# Reading an antibody interface on a transcriptional regulator

The antibody Fv studied here covers a largely helical surface of a transcriptional regulator. An N-terminal helix presents both hydrophobic and positively charged side chains, and nearby loops and helices complete the site.

Target sequence: MASTPSVSELRRTKFARRLPAELSELAGPAHGTVSLPLHMAWSGLTQFDLERPRLRMSFYRIVLAEGMRDDLVQYLNHDLLISMWPVLRTLISRDIRDTWESAFTELTAHATAVA

Starting design: VH: QVQLVQSGAEVKKPGASVKVSCKASGYNFDDSLLSWVRQAPGQGLEWMGVIDGDGRTVYAQKLQGRVTMTTDTSTSTAYMELRSLRSDDTAVYYCARDGSSYLDVWGQGTTVTVSS VL: DIQMTQSPSSLSASVGDRVTITCRASEDILDYLSWYQQKPGKAPKLLIYAISNLQTGVPSRFSGSGSGTDFTLTISSLQPEDFATYYCQQSLDARTFGQGTKLEIK

Here is the predicted structure of the unmutated complex.
């Protein structure tokens, strides 16, 4: 008997398919100003100065929400993602957060570290 | 630019079926969810269901058993079929992209009139 | 299903007024709340997502606030082009819309 999926499950499946195989594949810039491609820039703001923490956080939130696998690899930086995750995880949807945390122990290892 | 273009108006009798199309352009159709929403004359918005790139669907409980949503990825087109039409199915039917959990791009709407 | 209740059902206001529309969910929907504007004969248009984030091209006079089950859309200085019907929507799971608030400009 096939179970009926929820809308949340459909969204999680889509986000899971976008994931890189390993966080080390994330090769985005750590510095400078980046431009969003048109398919993610429909919100209007297209230039992000990664030296400014609030803009960098907004950029990462947009890329996590809208990016395909190639976008994630191209725009997200491995070390930055891990260091930003404790705050970033509160700014993204629960479906995105759960998908990434279930796939990458590096993200949950920090969350379970001694407080 | 992201765009959803729907098929034209339909007039149907009770008991018939209607199939509305929604052609997508400007984004990766296979990796986005697409919802259907309808609006009866003078009434609010009613979500009908959603389909993903694999053809998996979730339908609104009220419509379960009467609605079928499909896609044709070769043409980037989604379809919504509503069967056993009743007069209270008269509405404008919209498709909308659900790419980031919100309905960010909407089709122009398709008027379906069900009258005896 | 999660029920969404909007208040008021209709509202008349003058250009320049501050307008507030409220939306209540039957259970905690976290930040899965969006607001849509619909003008007569047109498809709805996304205004605000995740409670308070403005969609591209939406004027800054629009703002959203709230948490959990209680949410507010505010127009700080009403303009003639803001005549429309406004809907809230939850997207935690099976989507549901509020019944709508029709805003008429005096």
């Amino acid at each position: 008997m096939a179970s009926t999926p929820s809308v949340s499950e459909l969204r999680r499946t889509k986000f899971a398919r976008r994931l890189p195989a390993e966080l080390s594949e994330l090769a985005g810039p750590a510095h400078g100003t980046v431009s969003l491609p048109l398919h993610m820039a429909w919100s209007g703001l297209t230039q992000f100065d990664l030296e400014r923490p609030r803009l960098r956080m907004s950029f990462y939130r947009i890329v996590l929400a809208e990016g395909m696998r190639d976008d994630l690899v191209q725009y997200l930086n491995h070390d930055l993602l891990i260091s930003m995750w404790p705050v970033l995880r509160t700014l993204i949807s629960r479906d995105i957060r759960d998908t990434w945390e279930s796939a990458f122990t590096e993200l949950t290892a920090h969350a379970t570290a001694v407080a | 630019q992201v765009q959803l273009v729907q098929s034209g108006a339909e007039v149907k009798k009770p008991g018939a079926s209607v199939k509305v199309s929604c052609k997508a352009s400007g984004y990766n159709f296979d990796d986005s969810l697409l919802s259907w929403v309808r609006q009866a004359p003078g009434q609010g918005l009613e979500w009908m269901g959603v389909i993903d790139g694999d053809g998996r669907t979730v339908y609104a409980q009220k419509l379960q058993g009467r609605v079928t949503m499909t896609t044709d990825t070769s043409t980037s087109t989604a379809y919504m079929e509503l069967r056993s039409l009743r007069s209270d199915d008269t509405a404008v039917y919209y498709c909308a992209r659900d790419g980031s959990s919100y309905l960010d791009v909407w089709g122009q709407g398709t008027t379906v009139t069900v009258s005896s | 299903d999660i029920q969404m209740t909007q208040s008021p059902s209709s509202l008349s206001a003058s250009v320049g007024d501050r307008v507030t529309i409220t939306c209540r969910a039957s259970e905690d929907i976290l930040d899965y709340l969006s607001w849509y504007q619909q003008k007569p004969g047109k498809a709805p248009k996304l205004l605000i997502y995740a409670i308070s984030n403005l969609q591209t091209g939406v004027p800054s006079r629009f703002s959203g606030s709230g948490s959990g089950t209680d949410f507010t859309l505010t127009i700080s200085s009403l303009q003639p082009e803001d005549f429309a019907t406004y809907y809230c929507q939850q997207s935690l799971d099976a989507r549901t819309f509020g019944q709508g608030t029709k805003l008429e400009i005096k």

All structures and binding outcomes are computed estimates; none has been measured. H: and L: mark the binder's heavy and light chains, and unprefixed residues belong to the target. Numbering is sequential along each chain. Each variant is made from, and compared with, the working design, which is replaced only when a variant improves on it.

## H:R56Y + L:T56Q

H:R56, in CDR-H2, packs against L10 and hydrogen-bonds to T13. L:T56, in CDR-L2, rests on S43. Is this variant predicted to bind better, worse or the same?

Result: Worse. No reliable pose emerges. Tyrosine may be too rigid to reproduce arginine's contacts, though either mutation could be responsible.

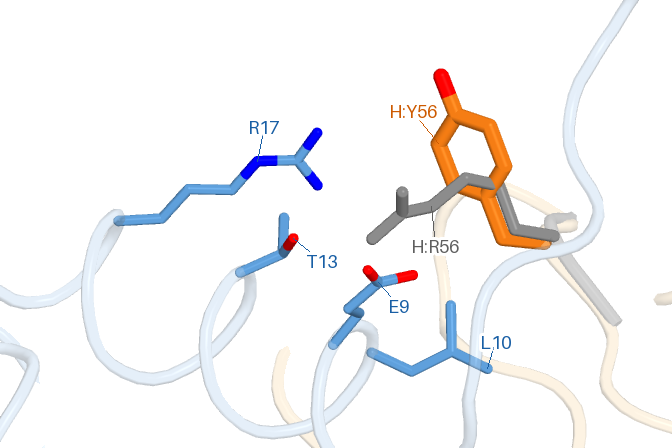
H:R56Y overlaid on the earlier pose near L10 and T13, with the old side chain gray, the new one orange and target residues blue. Here and below, any dashes link polar atoms that lie close in one sampled model; the text goes by what most predictions agree on, which may be fewer bonds.

## H:V58I + H:R97E

H:V58, in CDR-H2, sits against P5, S6, V7 and L10. H:R97, in CDR-H3, only grazes W42. Does this pair help, hurt or leave predicted binding alone?

Result: It hurts. The binder cannot be placed with confidence. Isoleucine may crowd a snug site, or the charge reversal may disturb CDR-H3.

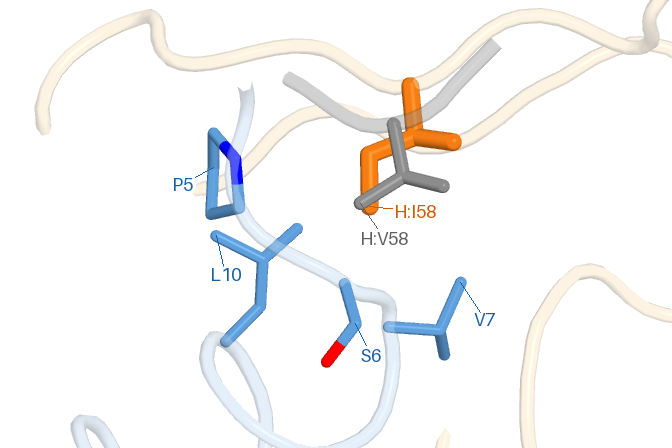
H:V58I beside P5, S6, V7 and L10.

## H:S100A + L:N53K

H:S100, in CDR-H3, brushes A65, while L:N53, in CDR-L2, has no consistent partner. Should we expect binding to stay intact or change?

Result: Expect a change for the worse. The binding mode becomes uncertain, and the sparse original contacts do not explain why.

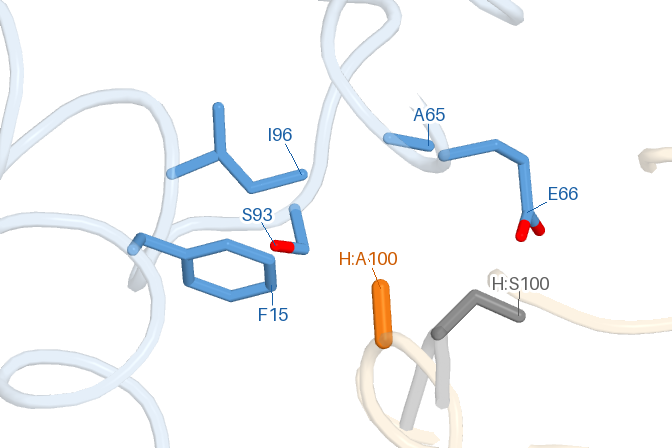
H:S100A with F15, A65 and E66.

## H:D52S + L:L30I

H:D52, in CDR-H2, lies against L10, and L:L30, in CDR-L1, against R94. Is this variant worth pursuing for binding?

Result: No, it is predicted to bind worse. Its pose is unresolved. A shorter side chain at H:52 or earlier branching at L:30 might loosen the packing.

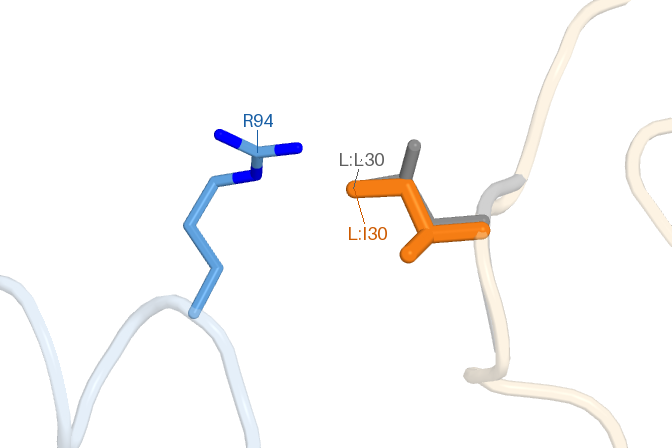
L:L30I overlaid on the earlier pose beside R94.

## H:D52E + L:A94F

H:D52 contacts L10, and L:A94, in CDR-L3, just reaches V7. True or false: with both enlarged, the binder is predicted to bind less well.

Result: True. No dependable complex is modelled. Glutamate keeps the charge, so added bulk at either position is a plausible cause.

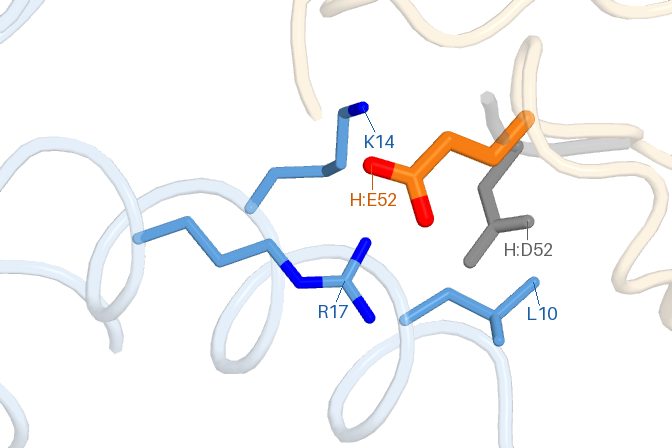
H:D52E overlaid on the earlier pose near L10, K14 and R17.

## H:D52H

Here the aspartate against L10 is the only residue changed. How does the computed favourability of binding respond?

Result: It goes down. The pose is again uncertain, but this time the loss belongs to H:52 alone. Aspartate's compact shape and negative charge may both suit a spot near K14 and R17.

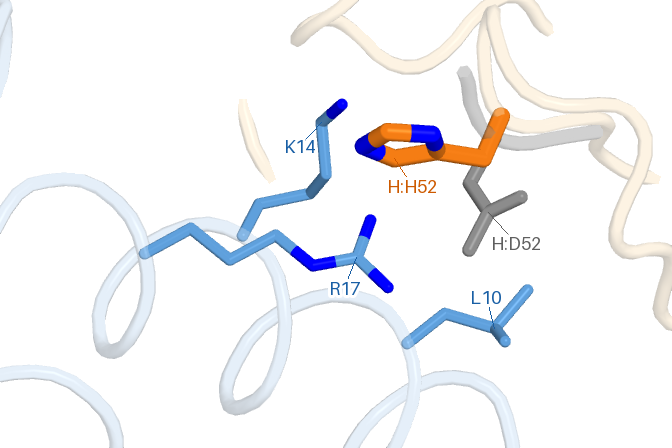
H:D52H overlaid on the earlier pose near L10, K14 and R17.

## H:L33Y + H:S101A

H:L33, in CDR-H1, packs against L10, R11 and K14. H:S101, in CDR-H3, hydrogen-bonds to R11. Is predicted binding better, worse or the same?

Result: Worse. The model settles on no clear placement. Tyrosine may crowd the helix, and alanine lacks the hydroxyl that can bond to R11.

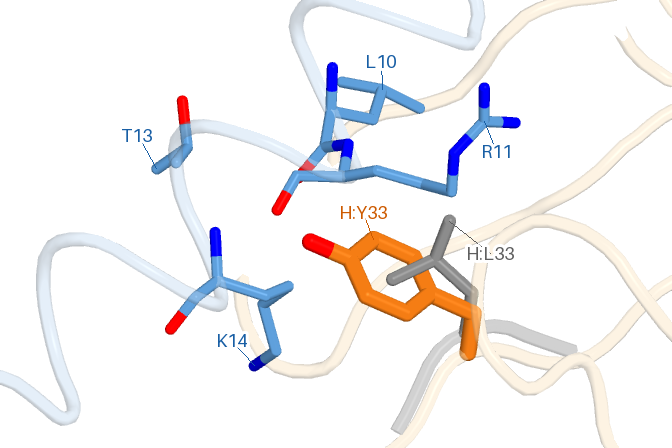
H:L33Y overlaid on the earlier pose near L10, R11 and K14.

## L:Y32W + L:L92W

L:Y32, in CDR-L1, leans on R94. L:L92, in CDR-L3, makes a backbone hydrogen bond to R11. Are these tryptophans predicted to help, hurt or be neutral?

Result: They hurt. No convincing pose results. The large rings may fit poorly, and a backbone bond gains nothing directly from a bigger side chain.

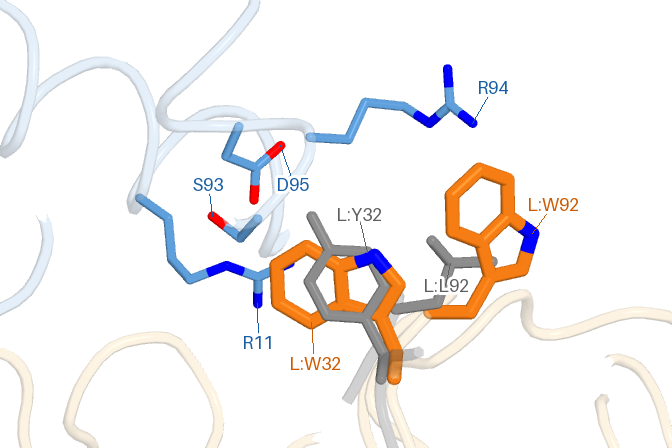
L:Y32W + L:L92W overlaid on the earlier pose near R11, R94 and D95.

## H:S100L + L:Y32V

H:S100 lightly touches A65, and L:Y32 packs against R94. Should binding be expected to hold or shift?

Result: Expect a shift for the worse. The docking is unreliable. Both positions have now been changed in two unsuccessful pairs, hinting that a hydroxyl matters, though neither is tested alone.

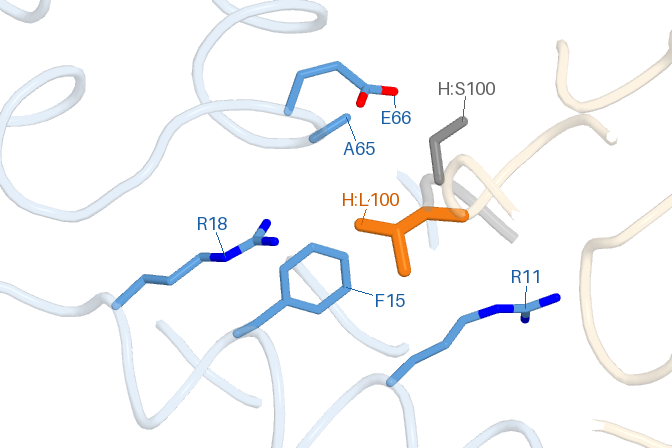
H:S100L with R11, F15, A65 and E66.

## H:D31N + L:Y49W

H:D31, in CDR-H1, touches M68 and makes a backbone hydrogen bond to R18. Framework residue L:Y49 hydrogen-bonds to R61. Is this variant worth pursuing?

Result: Yes, it is predicted to bind far better, and it becomes the working design. H:N31 keeps the old contacts and adds hydrogen bonds to R18 and the backbone of K14. L:W49 gives up R61 to pack on I92 and S93, while H:L33 loses touch with K14.

Asparagine's amide can donate a hydrogen bond, which aspartate cannot, and tryptophan offers a broader nonpolar face. Either or both could explain the gain.

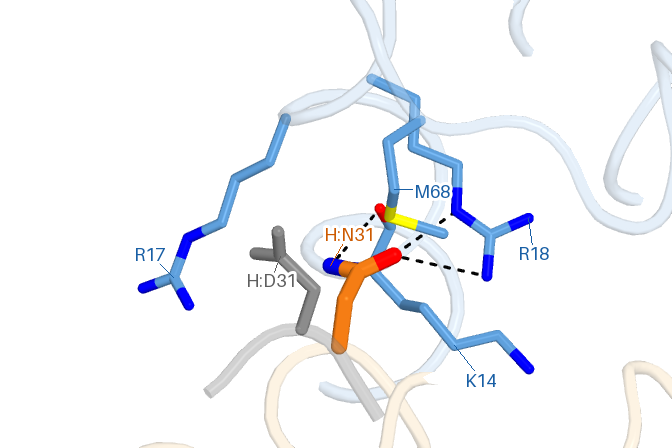
H:D31N among K14, R17, R18 and M68.

## H:D98E

H:D98, in CDR-H3, makes only slight contact with K14. True or false: lengthening it to glutamate weakens predicted binding.

Result: False; predicted binding improves, and H:D98E joins the working design. H:E98 packs against R11, forms a salt bridge with it and makes a backbone hydrogen bond to K14. The extra methylene probably brings the charge within reach of R11.

Elsewhere, H:G99 gains a backbone bond to K14, and L:D93 gains bonds to S8 and R11. H:N31 loses its backbone bond to R18, and H:V58 leaves L10.

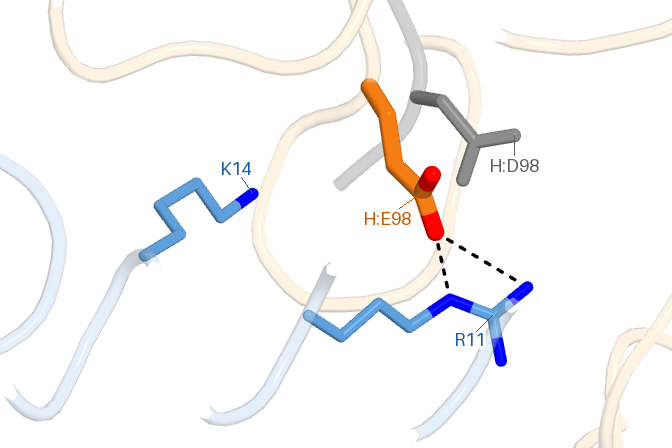
H:D98E beside R11 and K14.

## H:D54A + L:D93L

H:D54, in CDR-H2, forms a salt bridge with R17. L:D93, in CDR-L3, hydrogen-bonds to V7, S8 and R11. What happens to the computed favourability of binding?

Result: It falls. H:A54 scarcely reaches R17, and L:L93 has no steady partner. H:V50 slips off V7 and H:D52 off L10, although H:V58 regains L10 and H:S101 packs on R11. Nonpolar side chains probably cannot replace the lost polar bonds.

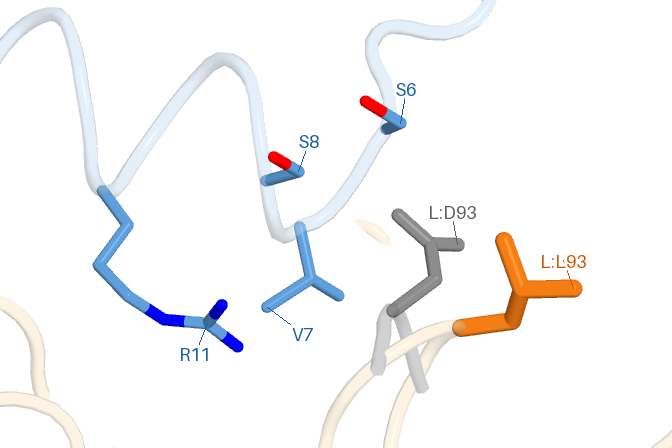
L:D93L near V7, S8 and R11.

## H:R56N + L:L30F

H:R56 holds L10 and T13, and L:L30 packs against R94. Does the model rate this variant better, worse or the same?

Result: Worse. H:N56 loses the T13 bond and only skims L10, while L:F30 hardly meets R94. H:N31 loses K14 and H:D52 loses L10, though H:V58 regains it. As with tyrosine, the replacement at H:56 may lack arginine's flexible reach, but L:L30F could also contribute.

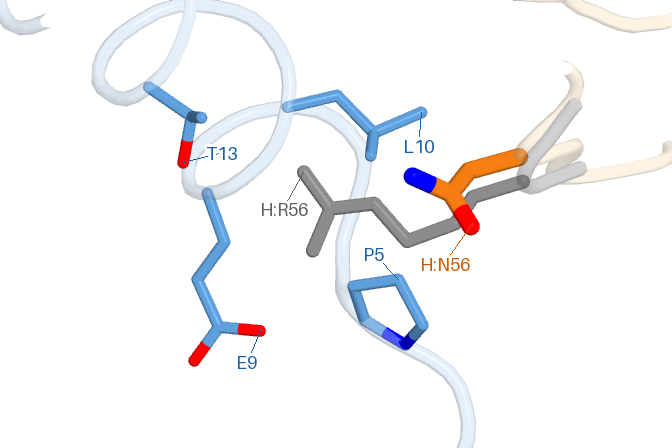
H:R56N near L10 and T13.

## L:D31G + L:Y32R

In the working design, L:D31 of CDR-L1 forms a salt bridge with R94. L:Y32 packs against R94 and D95 and hydrogen-bonds to D95. Is the predicted effect helpful, harmful or neutral?

Result: Very harmful. No trustworthy pose remains. Removing an acid and adding a positive charge beside R94 probably turns attraction into repulsion, and tyrosine's packing is lost too.

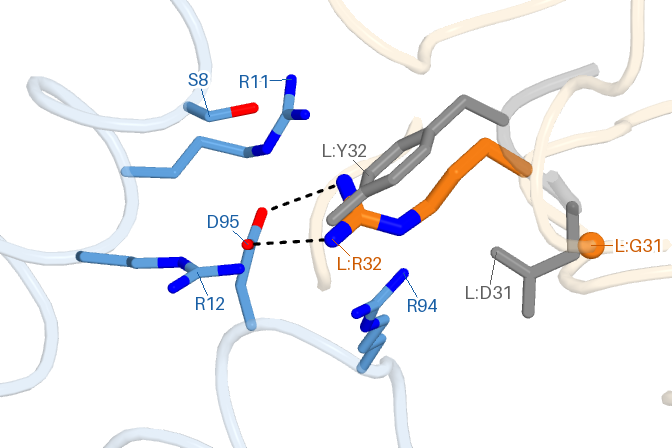
L:D31G + L:Y32R with R11, R94 and D95.

## L:A94N

L:A94 makes only glancing contact with V7. Should we expect asparagine to leave binding intact or change it?

Result: Expect it to stay about the same, so the mutation is not kept. L:N94 touches V7 just as lightly, apparently finding no partner for its amide.

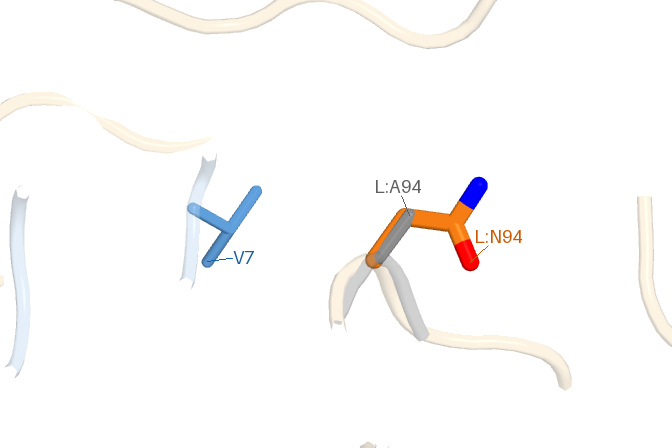
L:A94N beside V7.

## H:D52P + L:L30I

H:D52 still rests on L10, and L:L30 on R94. Is this combination worth pursuing?

Result: No, predicted binding is weaker. Both new residues keep those contacts, but H:R56 loses L10 and T13, and H:N31 stops packing on K14. Proline may reshape CDR-H2, although L:L30I, present in an earlier weaker variant, could share the blame.

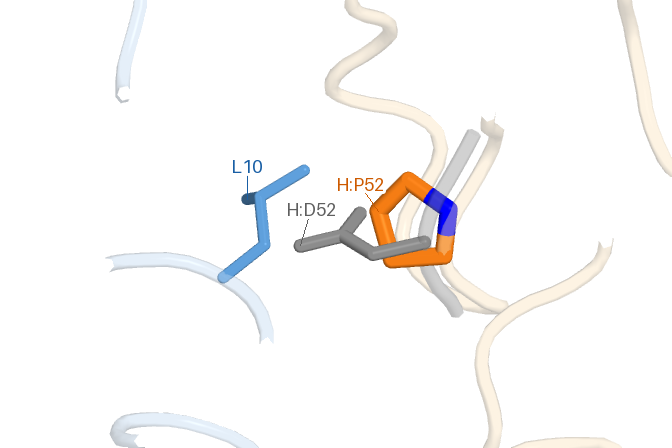
H:D52P beside L10.

## The resulting design

The best design carries H:D31N + H:D98E + L:Y49W. It is predicted to bind far better than the start, with moderate confidence in the modelled interface.

Final sequence: VH: QVQLVQSGAEVKKPGASVKVSCKASGYNFDNSLLSWVRQAPGQGLEWMGVIDGDGRTVYAQKLQGRVTMTTDTSTSTAYMELRSLRSDDTAVYYCAREGSSYLDVWGQGTTVTVSS VL: DIQMTQSPSSLSASVGDRVTITCRASEDILDYLSWYQQKPGKAPKLLIWAISNLQTGVPSRFSGSGSGTDFTLTISSLQPEDFATYYCQQSLDARTFGQGTKLEIK

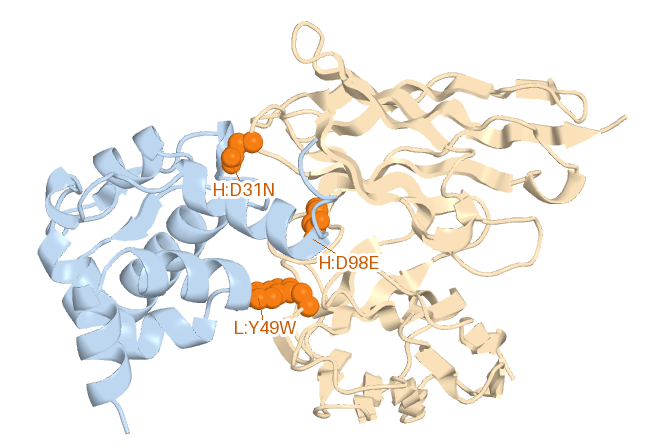
The final complex, with the target pale blue, the binder pale orange and side chains that differ from the start as orange spheres.

## What this target wants

Along the N-terminal helix, the predictions favor well-placed acids and hydrogen-bonding groups. Glutamate at H:98, reaching R11, is the one gain traced to a single mutation. H:D54 pairs with R17, L:D93 caps the helix at V7 and S8, and H:N31 bonds to K14 and R18. Placement seems to matter more than charge alone, since the largest gain includes trading an acid for an amide.

Around V7 and L10, the predictions favor keeping the packing of H:L33, H:W47, H:V50 and H:V58, with long, flexible H:R56 reaching T13. Aspartate remains the best option at H:52, where every variant scores a weaker prediction, though only histidine is tested alone.

On the patch from I92 to D95, they favor a broad aromatic at L:49, leucine at L:30, an acid at L:31 and tyrosine at L:32.

They argue against adding positive charge beside R94, making polar anchors nonpolar, and adding bulk where packing is already close. Most of these lessons come from paired mutations, so they apply more firmly to the combinations than to any one residue.